The site on this carrier domain-containing protein from Paenibacillaceae posed a problem of mixed chemistry. Its helices and loops set oily side chains among acidic ones, and an antibody had to cover the former without leaving the charges of the latter buried and unpaired. Every structure and every effect on binding described here came from computation, and none was measured.

Target sequence: MEIKTDAKSAAVETFIRQVCKEKMNVEVPDRVDPSHPIEQAFELDSISMFELIVNLEEEYGIRIADAEVEQVGNMNLVELASYLERRQASG

Starting antibody Fv: VH: QVHLEESGGGLVKPGGSLRLSCVASGFTFSDYDMSWIRQAPGKGLEWLSYITSRRGRTSNADSMKGRFTISRDNARSSLYLQVHSLRVEDTAVYYCARVPGRGWGSRMEFGHWGQGTLVTVSS VL: QSALTQPPSASGTPGQRVTISCSGSSSKVRPFFVHWYQQLPGTAPKLLIYSDDKRPSGVPDRFSGSRSGTSASLAISGLRSEDEADYYCAALDRDRITGVFGTGTKVTVL

This is the structural model for those sequences.
Amino acid sequence: MEIKTDAKSAAVETFIRQVCKEKMNVEVPDRVDPSHPIEQAFELDSISMFELIVNLEEEYGIRIADAEVEQVGNMNLVELASYLERRQASG
Amino acid sequence: QVHLEESGGGLVKPGGSLRLSCVASGFTFSDYDMSWIRQAPGKGLEWLSYITSRRGRTSNADSMKGRFTISRDNARSSLYLQVHSLRVEDTAVYYCARVPGRGWGSRMEFGHWGQGTLVTVSS
Amino acid sequence: QSALTQPPSASGTPGQRVTISCSGSSSKVRPFFVHWYQQLPGTAPKLLIYSDDKRPSGVPDRFSGSRSGTSASLAISGLRSEDEADYYCAALDRDRITGVFGTGTKVTVL
Repeated sequence: MEIKTDAKSAAVETFIRQVCKEKMNVEVPDRVDPSHPIEQAFELDSISMFELIVNLEEEYGIRIADAEVEQVGNMNLVELASYLERRQASG
Repeated sequence: QVHLEESGGGLVKPGGSLRLSCVASGFTFSDYDMSWIRQAPGKGLEWLSYITSRRGRTSNADSMKGRFTISRDNARSSLYLQVHSLRVEDTAVYYCARVPGRGWGSRMEFGHWGQGTLVTVSS
Repeated sequence: QSALTQPPSASGTPGQRVTISCSGSSSKVRPFFVHWYQQLPGTAPKLLIYSDDKRPSGVPDRFSGSRSGTSASLAISGLRSEDEADYYCAALDRDRITGVFGTGTKVTVL
């Protein structure tokens, strides 16, 4: 049974692809397995993953606590979309 | 067991160039990010750069931009630092260091250092 | 360049507790996971504390680290003469994605 993605996780995937290409100059796979952690799914190295975290903070207007940064890299797209929405709601 | 050996230092005149090398053994070099650090005589540690094991992405201190180039050859288990337009203030011991795993918080966690190679820039 | 700020020196008598601060700021260097290094004269630095408060195998438990916001601290309890060395903190600058070392602290055992 395939993992279903919703519009929120699809929007996050689109943002990740856009920022990797346009801001970070990082190539990512044409297709990603949405059930895998984003670091693995997008094949990001440690520099690129940290750059992505900074861009997520800027785009979503949030601060990701240092203790949570590694957890974010271990989230899949559905989990990340939920995390970002929750963090935006609480400020 | 884990061993890092720097070489390529020496006496050079201002304006000169050197290629520093760091040969690694005792681990799978291609699995690890690597870093260069230097220390001028009687001074503190200064981080210079690192290079990722995958895709060879680099991060460099502002003081090094335009004059120093980090690179690696995974087939030779070797890390390099090409230094150009050397100045007296570049006189230092240059260390290579291994960056562990993929952990985010580990980018400045240098558990394994070489013994350093001395670069002396003098007229 | 930017550095994490440390006191230039600290001292104590054998058996005392010595602490060393490592200060960043939200505007200059915002440290991401702080590590500590001990450097004996004429040697390469040795990792003493990693990821704010963790101790590598072989490092005595009288060395401890802590982190609060942009500041970190190294504590040496039960000070011994062999602890006389230079100590450096290090962190990734969260905003610039570059490494930074502290200015260094010379610990003297009286």

Residues are numbered sequentially along each chain, not by an antibody scheme. Antibody residues are marked heavy or light, and all others belong to the target.

The first mutant carried heavy R107I, in CDR-H3. The starting antibody had no reliable placement on the target, so no contacts could be assigned to the arginine. Computed binding went up sharply, and the mutant became the best design so far. The isoleucine lay against target S46 and F50. A compact hydrocarbon probably suited this spot beside an aromatic ring better than a long, charged side chain that is costly to strip of water.

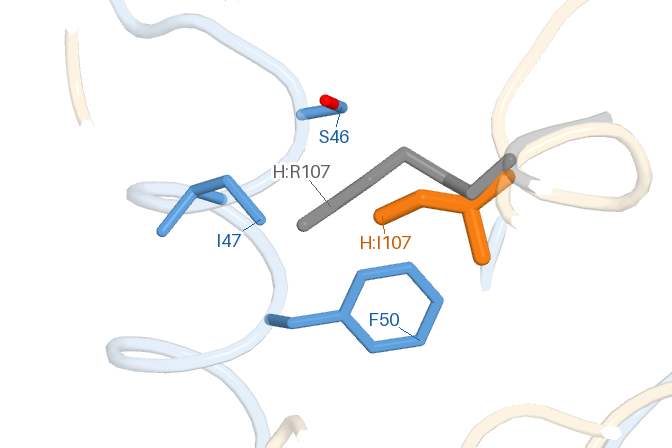
Heavy R107I with target S46, I47 and F50, showing the old side chain in gray, the new one in orange and target residues in blue. Here and below, any dashes link polar atoms that lie close in one sampled model; the text follows the consensus of the predictions, so the two can differ.

Light L92K replaced a CDR-L3 leucine that rested on target F50. It came out behind in the prediction and was dropped. The lysine only grazed F50, and heavy W104 lost its packing with target E39, M49 and G73. Light R94 also moved near the like charge of target R63. New contacts from heavy Y50 to S46 and light I97 to I47 evidently did not make up for the poorer cover of the nonpolar surface.

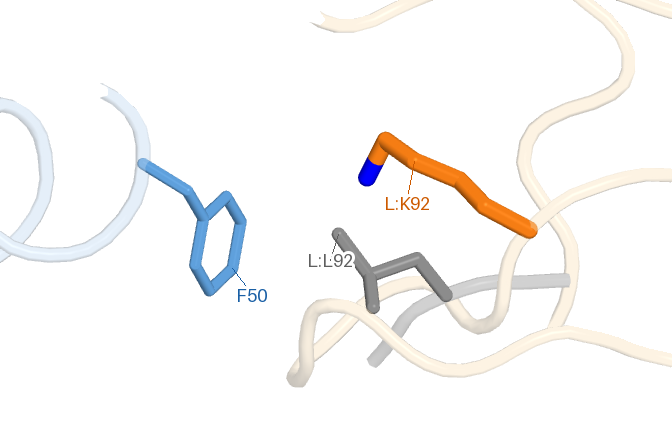
Light L92K beside target F50.

In CDR-L1, light F32R exchanged a ring that lay against target F50, D66 and V69 for an arginine. The calculation strongly disfavored it, and the phenylalanine stayed. The antibody could no longer be placed with confidence. Although D66 offered a possible charge partner, the ring's fit against F50 and V69 was probably worth more.

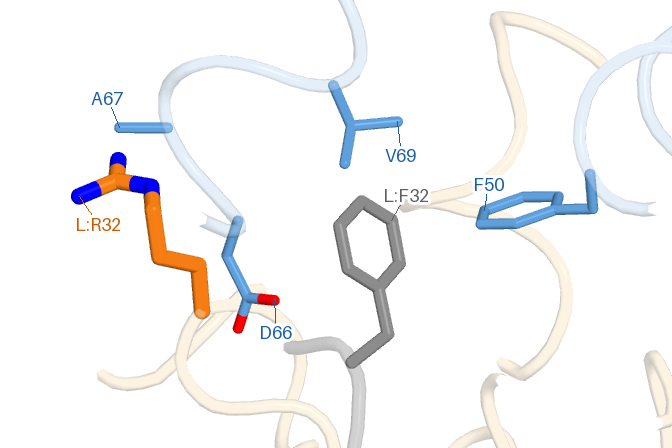
Light F32R, laid onto the earlier design's pose, with target F50, D66, A67 and V69.

Light S26N altered a CDR-L1 serine that just brushed target R63. Computed binding was essentially unchanged, and the replacement was not kept. The asparagine made no lasting contact, as might be expected at the rim of an interface.

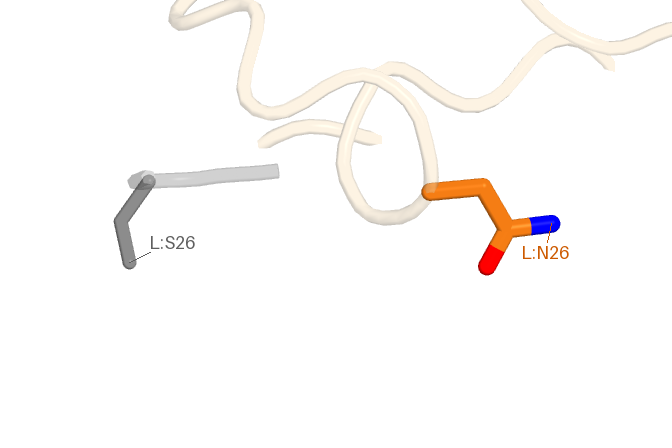
Light S26N, with the old binder laid onto the new pose and no target residue near enough to draw.

Heavy T52A shortened a CDR-H2 threonine that hydrogen-bonded to target D45 and packed against D45 and I47. This was predicted to impair binding, so the threonine remained. Alanine still touched D45 but gave up the hydrogen bond and I47, the likely source of the cost. Heavy R55 also left target V26 and light R30 lost its salt bridge to E57, while heavy W104 reached V72 and heavy I107 reached I47.

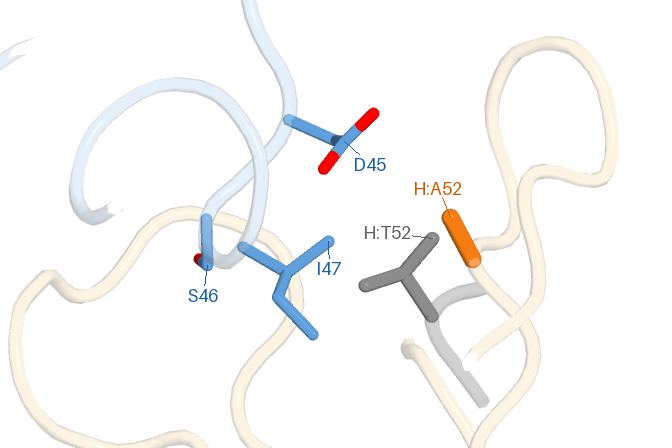
Heavy T52A with target D45, S46 and I47.

The next mutant was heavy R102G + light F32Y. The CDR-H3 arginine had no persistent target contact, while the phenylalanine sat against F50, D66 and V69. The pair was predicted to stabilize the complex greatly, and both replacements entered the best design so far. Glycine likewise stayed clear of the target, and tyrosine kept the ring's partners, so the contacts did not explain the gain. Glycine may have eased the loop's conformation, or the hydroxyl may have suited the acidic surroundings, but neither replacement was tested alone.

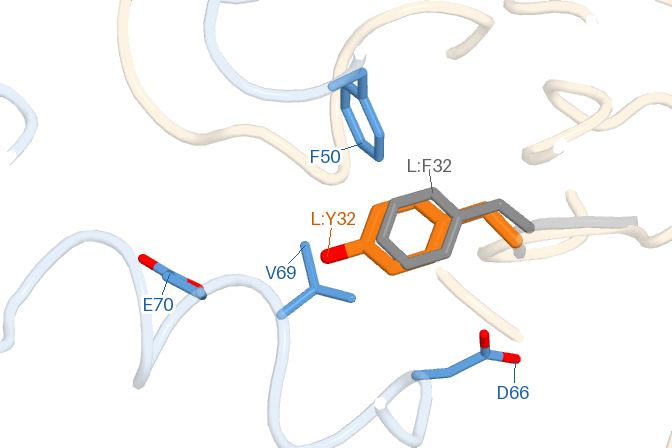
Light F32Y with target F50, D66, V69 and E70.

Heavy R54Y + heavy R57K changed two CDR-H2 arginines. Heavy R54 only skimmed target L44 and D45. Heavy R57 packed against V26, D45 and I47, hydrogen-bonded to S48 and the M24 backbone, and formed a salt bridge with E51. The prediction came out about level, and both arginines were retained. The tyrosine settled against E43 and D45, while the lysine kept all its predecessor's contacts except the bond to S48. Farther off, light R30 lost its salt bridge to E57, and light I97 traded V54 for I47. Lysine seemed able to do most of the arginine's work, though opposing effects could have cancelled.

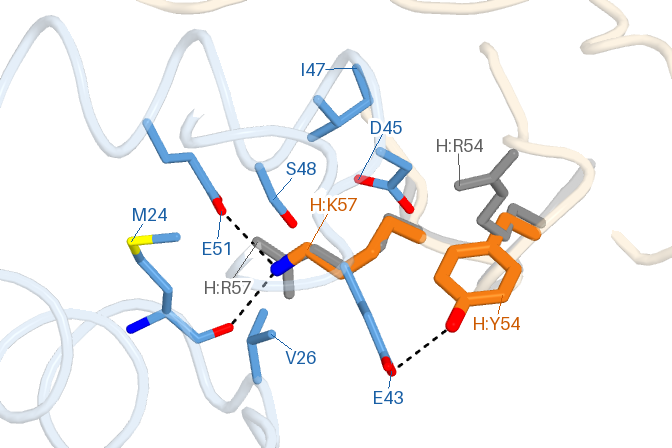
Heavy R54Y + heavy R57K with target M24, V26, E43, D45, I47, S48 and E51.

Heavy V99T involved a valine at the base of CDR-H3 that had no regular contact with the target. The calculation showed no clear preference, and the valine was left in place. Threonine, similar in shape, also stayed out of the interface. Heavy R54 gained a salt bridge to target E39 and a hydrogen bond to the L44 backbone, without evident benefit.

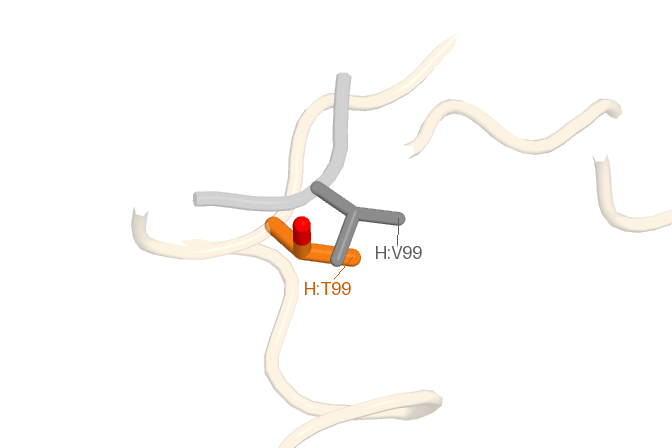
Heavy V99T, with no target residue close enough to be drawn.

With light L92I, the leucine against target F50 became its isomer. Computed binding went down steeply, and the mutant was set aside. Isoleucine still packed against F50 and light I97 gained I47, so the contacts gave no explanation. Branching nearer the backbone may have strained the loop. Taken with the lysine result, this suggested a need for leucine's particular shape.

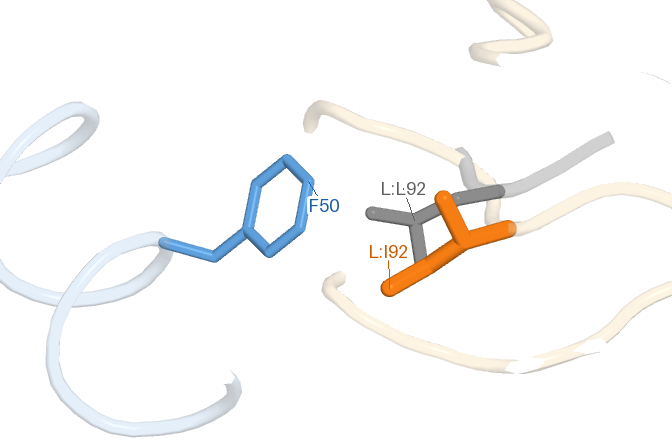
Light L92I beside target F50.

Heavy R55K replaced a CDR-H2 arginine that lay along target V26 and E43 and hydrogen-bonded to the backbone of E27 and E43. The effect on predicted binding was negligible, and the arginine stayed. Lysine let go of V26 but preserved the backbone bonds and the packing with E43. Either long, positive hydrogen-bond donor apparently served this acidic loop region.

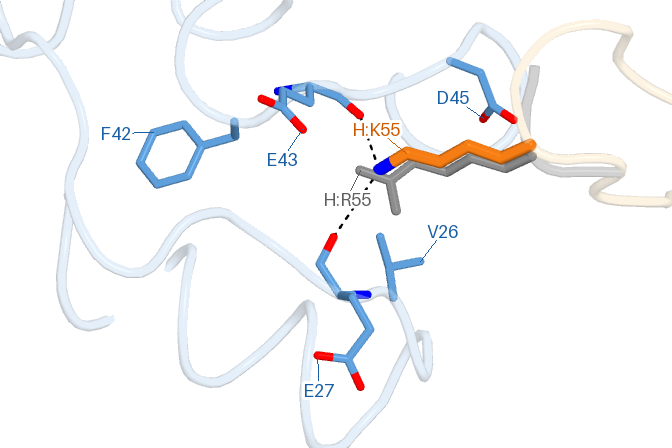
Heavy R55K with target V26, E27, F42, E43 and D45.

Heavy T52S removed just the methyl group from the threonine that bonded to target D45 and packed against D45 and I47. It was predicted to destabilize the complex severely and was not adopted. Serine held on to D45, hydrogen bond included, but lost I47. Heavy D33 lost its bond to S46, heavy R55 its packing with V26, and heavy R57 its bond to the M24 backbone. Both serine and alanine thus gave up I47, which suggested that the methyl helped seat the loop. Why serine cost more than alanine was unclear.

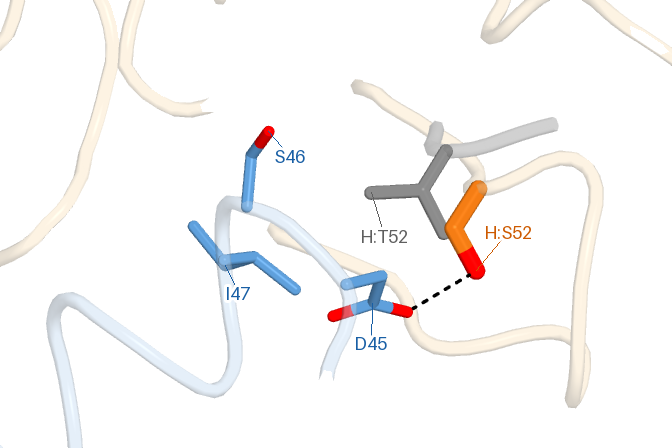
Heavy T52S with target D45, S46 and I47.

Heavy T58D + light L92R put charges in place of a CDR-H2 threonine at the fringe of target I47 and the leucine against F50. The mutant came out far behind in the prediction, and neither replacement was kept. No dependable pose emerged. The earlier results at light 92 made the arginine a plausible cause, but an aspartate near an acidic target could also have contributed.

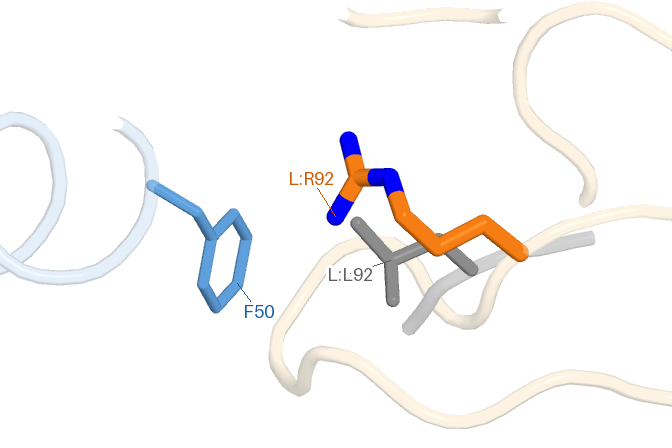
Light L92R beside target F50.

Light I97Y enlarged a CDR-L3 isoleucine that nestled against target F50, E51 and V54. Predicted binding was heavily impaired, so the isoleucine remained. Tyrosine touched the same residues, but heavy R55 lost V26 and light R30 lost R63, while heavy R54 gained a bond to the L44 backbone. The larger ring may have nudged the antibody out of position, though the contacts alone hardly accounted for so large a drop.

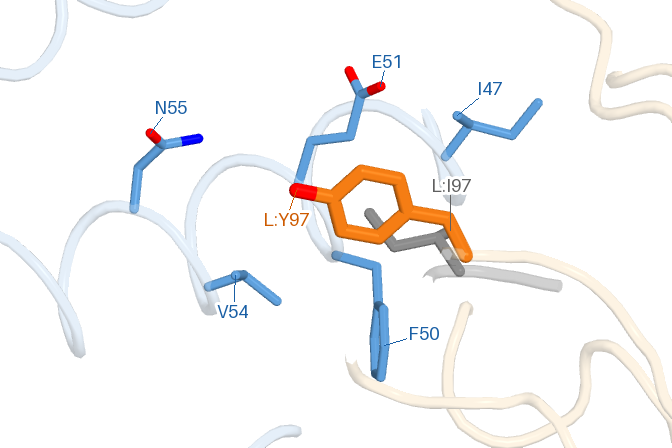
Light I97Y with target I47, F50, E51, V54 and N55.

Light P31I + light Y32F changed a CDR-L1 proline in marginal contact with target D66, along with the tyrosine against F50, D66 and V69. Computed binding held roughly steady, and the pair was not carried forward. Unlike proline, isoleucine has a backbone NH, and its backbone hydrogen-bonded to D66. The phenylalanine kept F50 and V69 and exchanged D66 for E70. Elsewhere, heavy W104 and heavy G105 gained hydrogen bonds, while heavy D33 lost its bond to S46 and light I97 left V54. The tyrosine hydroxyl appeared dispensable here, unless the other replacement masked its loss.

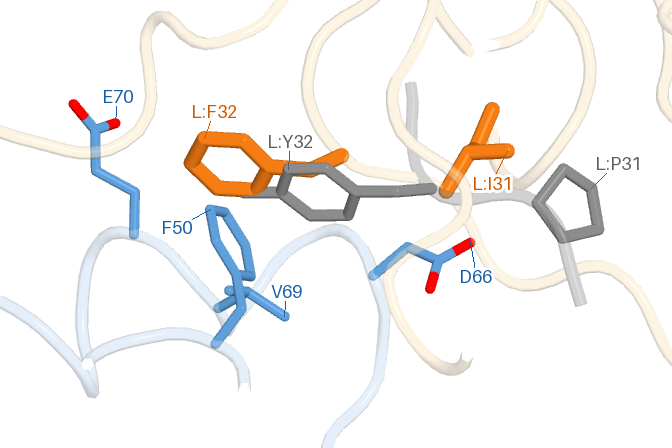
Light P31I + light Y32F with target F50, D66, V69 and E70.

Heavy G103R added a side chain at a CDR-H3 glycine that had no consistent target contact. The calculation favored it, and it became the best design so far. The arginine formed a salt bridge with target E70. The heavy G105 backbone also bonded to E70 and heavy R55 to the F42 backbone, although heavy I107 lost S46. The gain probably came from pairing an acid at the edge of the nonpolar patch without giving up a packing side chain.

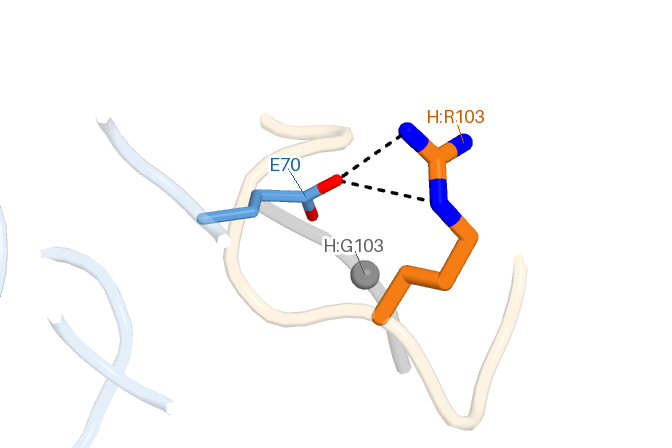
Heavy G103R with target E70.

That mutant was the best design overall. It carried heavy R102G + heavy G103R + heavy R107I + light F32Y, had a confidently modelled interface, and came out far ahead of the starting antibody in the prediction.

Final antibody Fv: VH: QVHLEESGGGLVKPGGSLRLSCVASGFTFSDYDMSWIRQAPGKGLEWLSYITSRRGRTSNADSMKGRFTISRDNARSSLYLQVHSLRVEDTAVYYCARVPGGRWGSIMEFGHWGQGTLVTVSS VL: QSALTQPPSASGTPGQRVTISCSGSSSKVRPYFVHWYQQLPGTAPKLLIYSDDKRPSGVPDRFSGSRSGTSASLAISGLRSEDEADYYCAALDRDRITGVFGTGTKVTVL

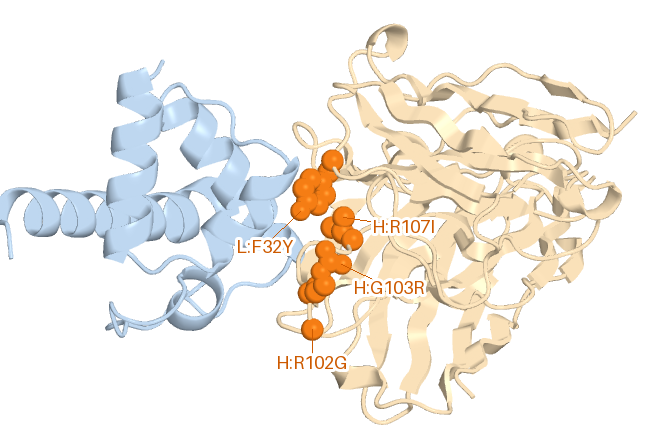
The whole final complex, with the target in pale blue, the antibody in pale orange and side chains that differ from the start as orange spheres.

The predictions favored a close-fitting, uncharged cover over target F50 and its neighbors. That meant isoleucine at heavy 107 and light 97, leucine at light 92, and an aromatic ring at light 32. Heavy W104, never varied, spread across the same patch, including M49 and V69. At target D45 and I47, they favored threonine at heavy 52, which supplied both a hydroxyl and a methyl.

Around this core, the modelled interface used long, positive side chains: heavy R103 for target E70, heavy R57 for E51, and heavy R55 for backbone groups near E27 and E43. Lysine was tolerated at heavy 55, and at heavy 57 in a paired replacement. Light R30, R67 and R94 paired with E57 and D66, but their importance was not tested. The calculations argued against putting charge on F50, shrinking heavy 52, enlarging light 97 to tyrosine, or treating isoleucine as a stand-in for light L92.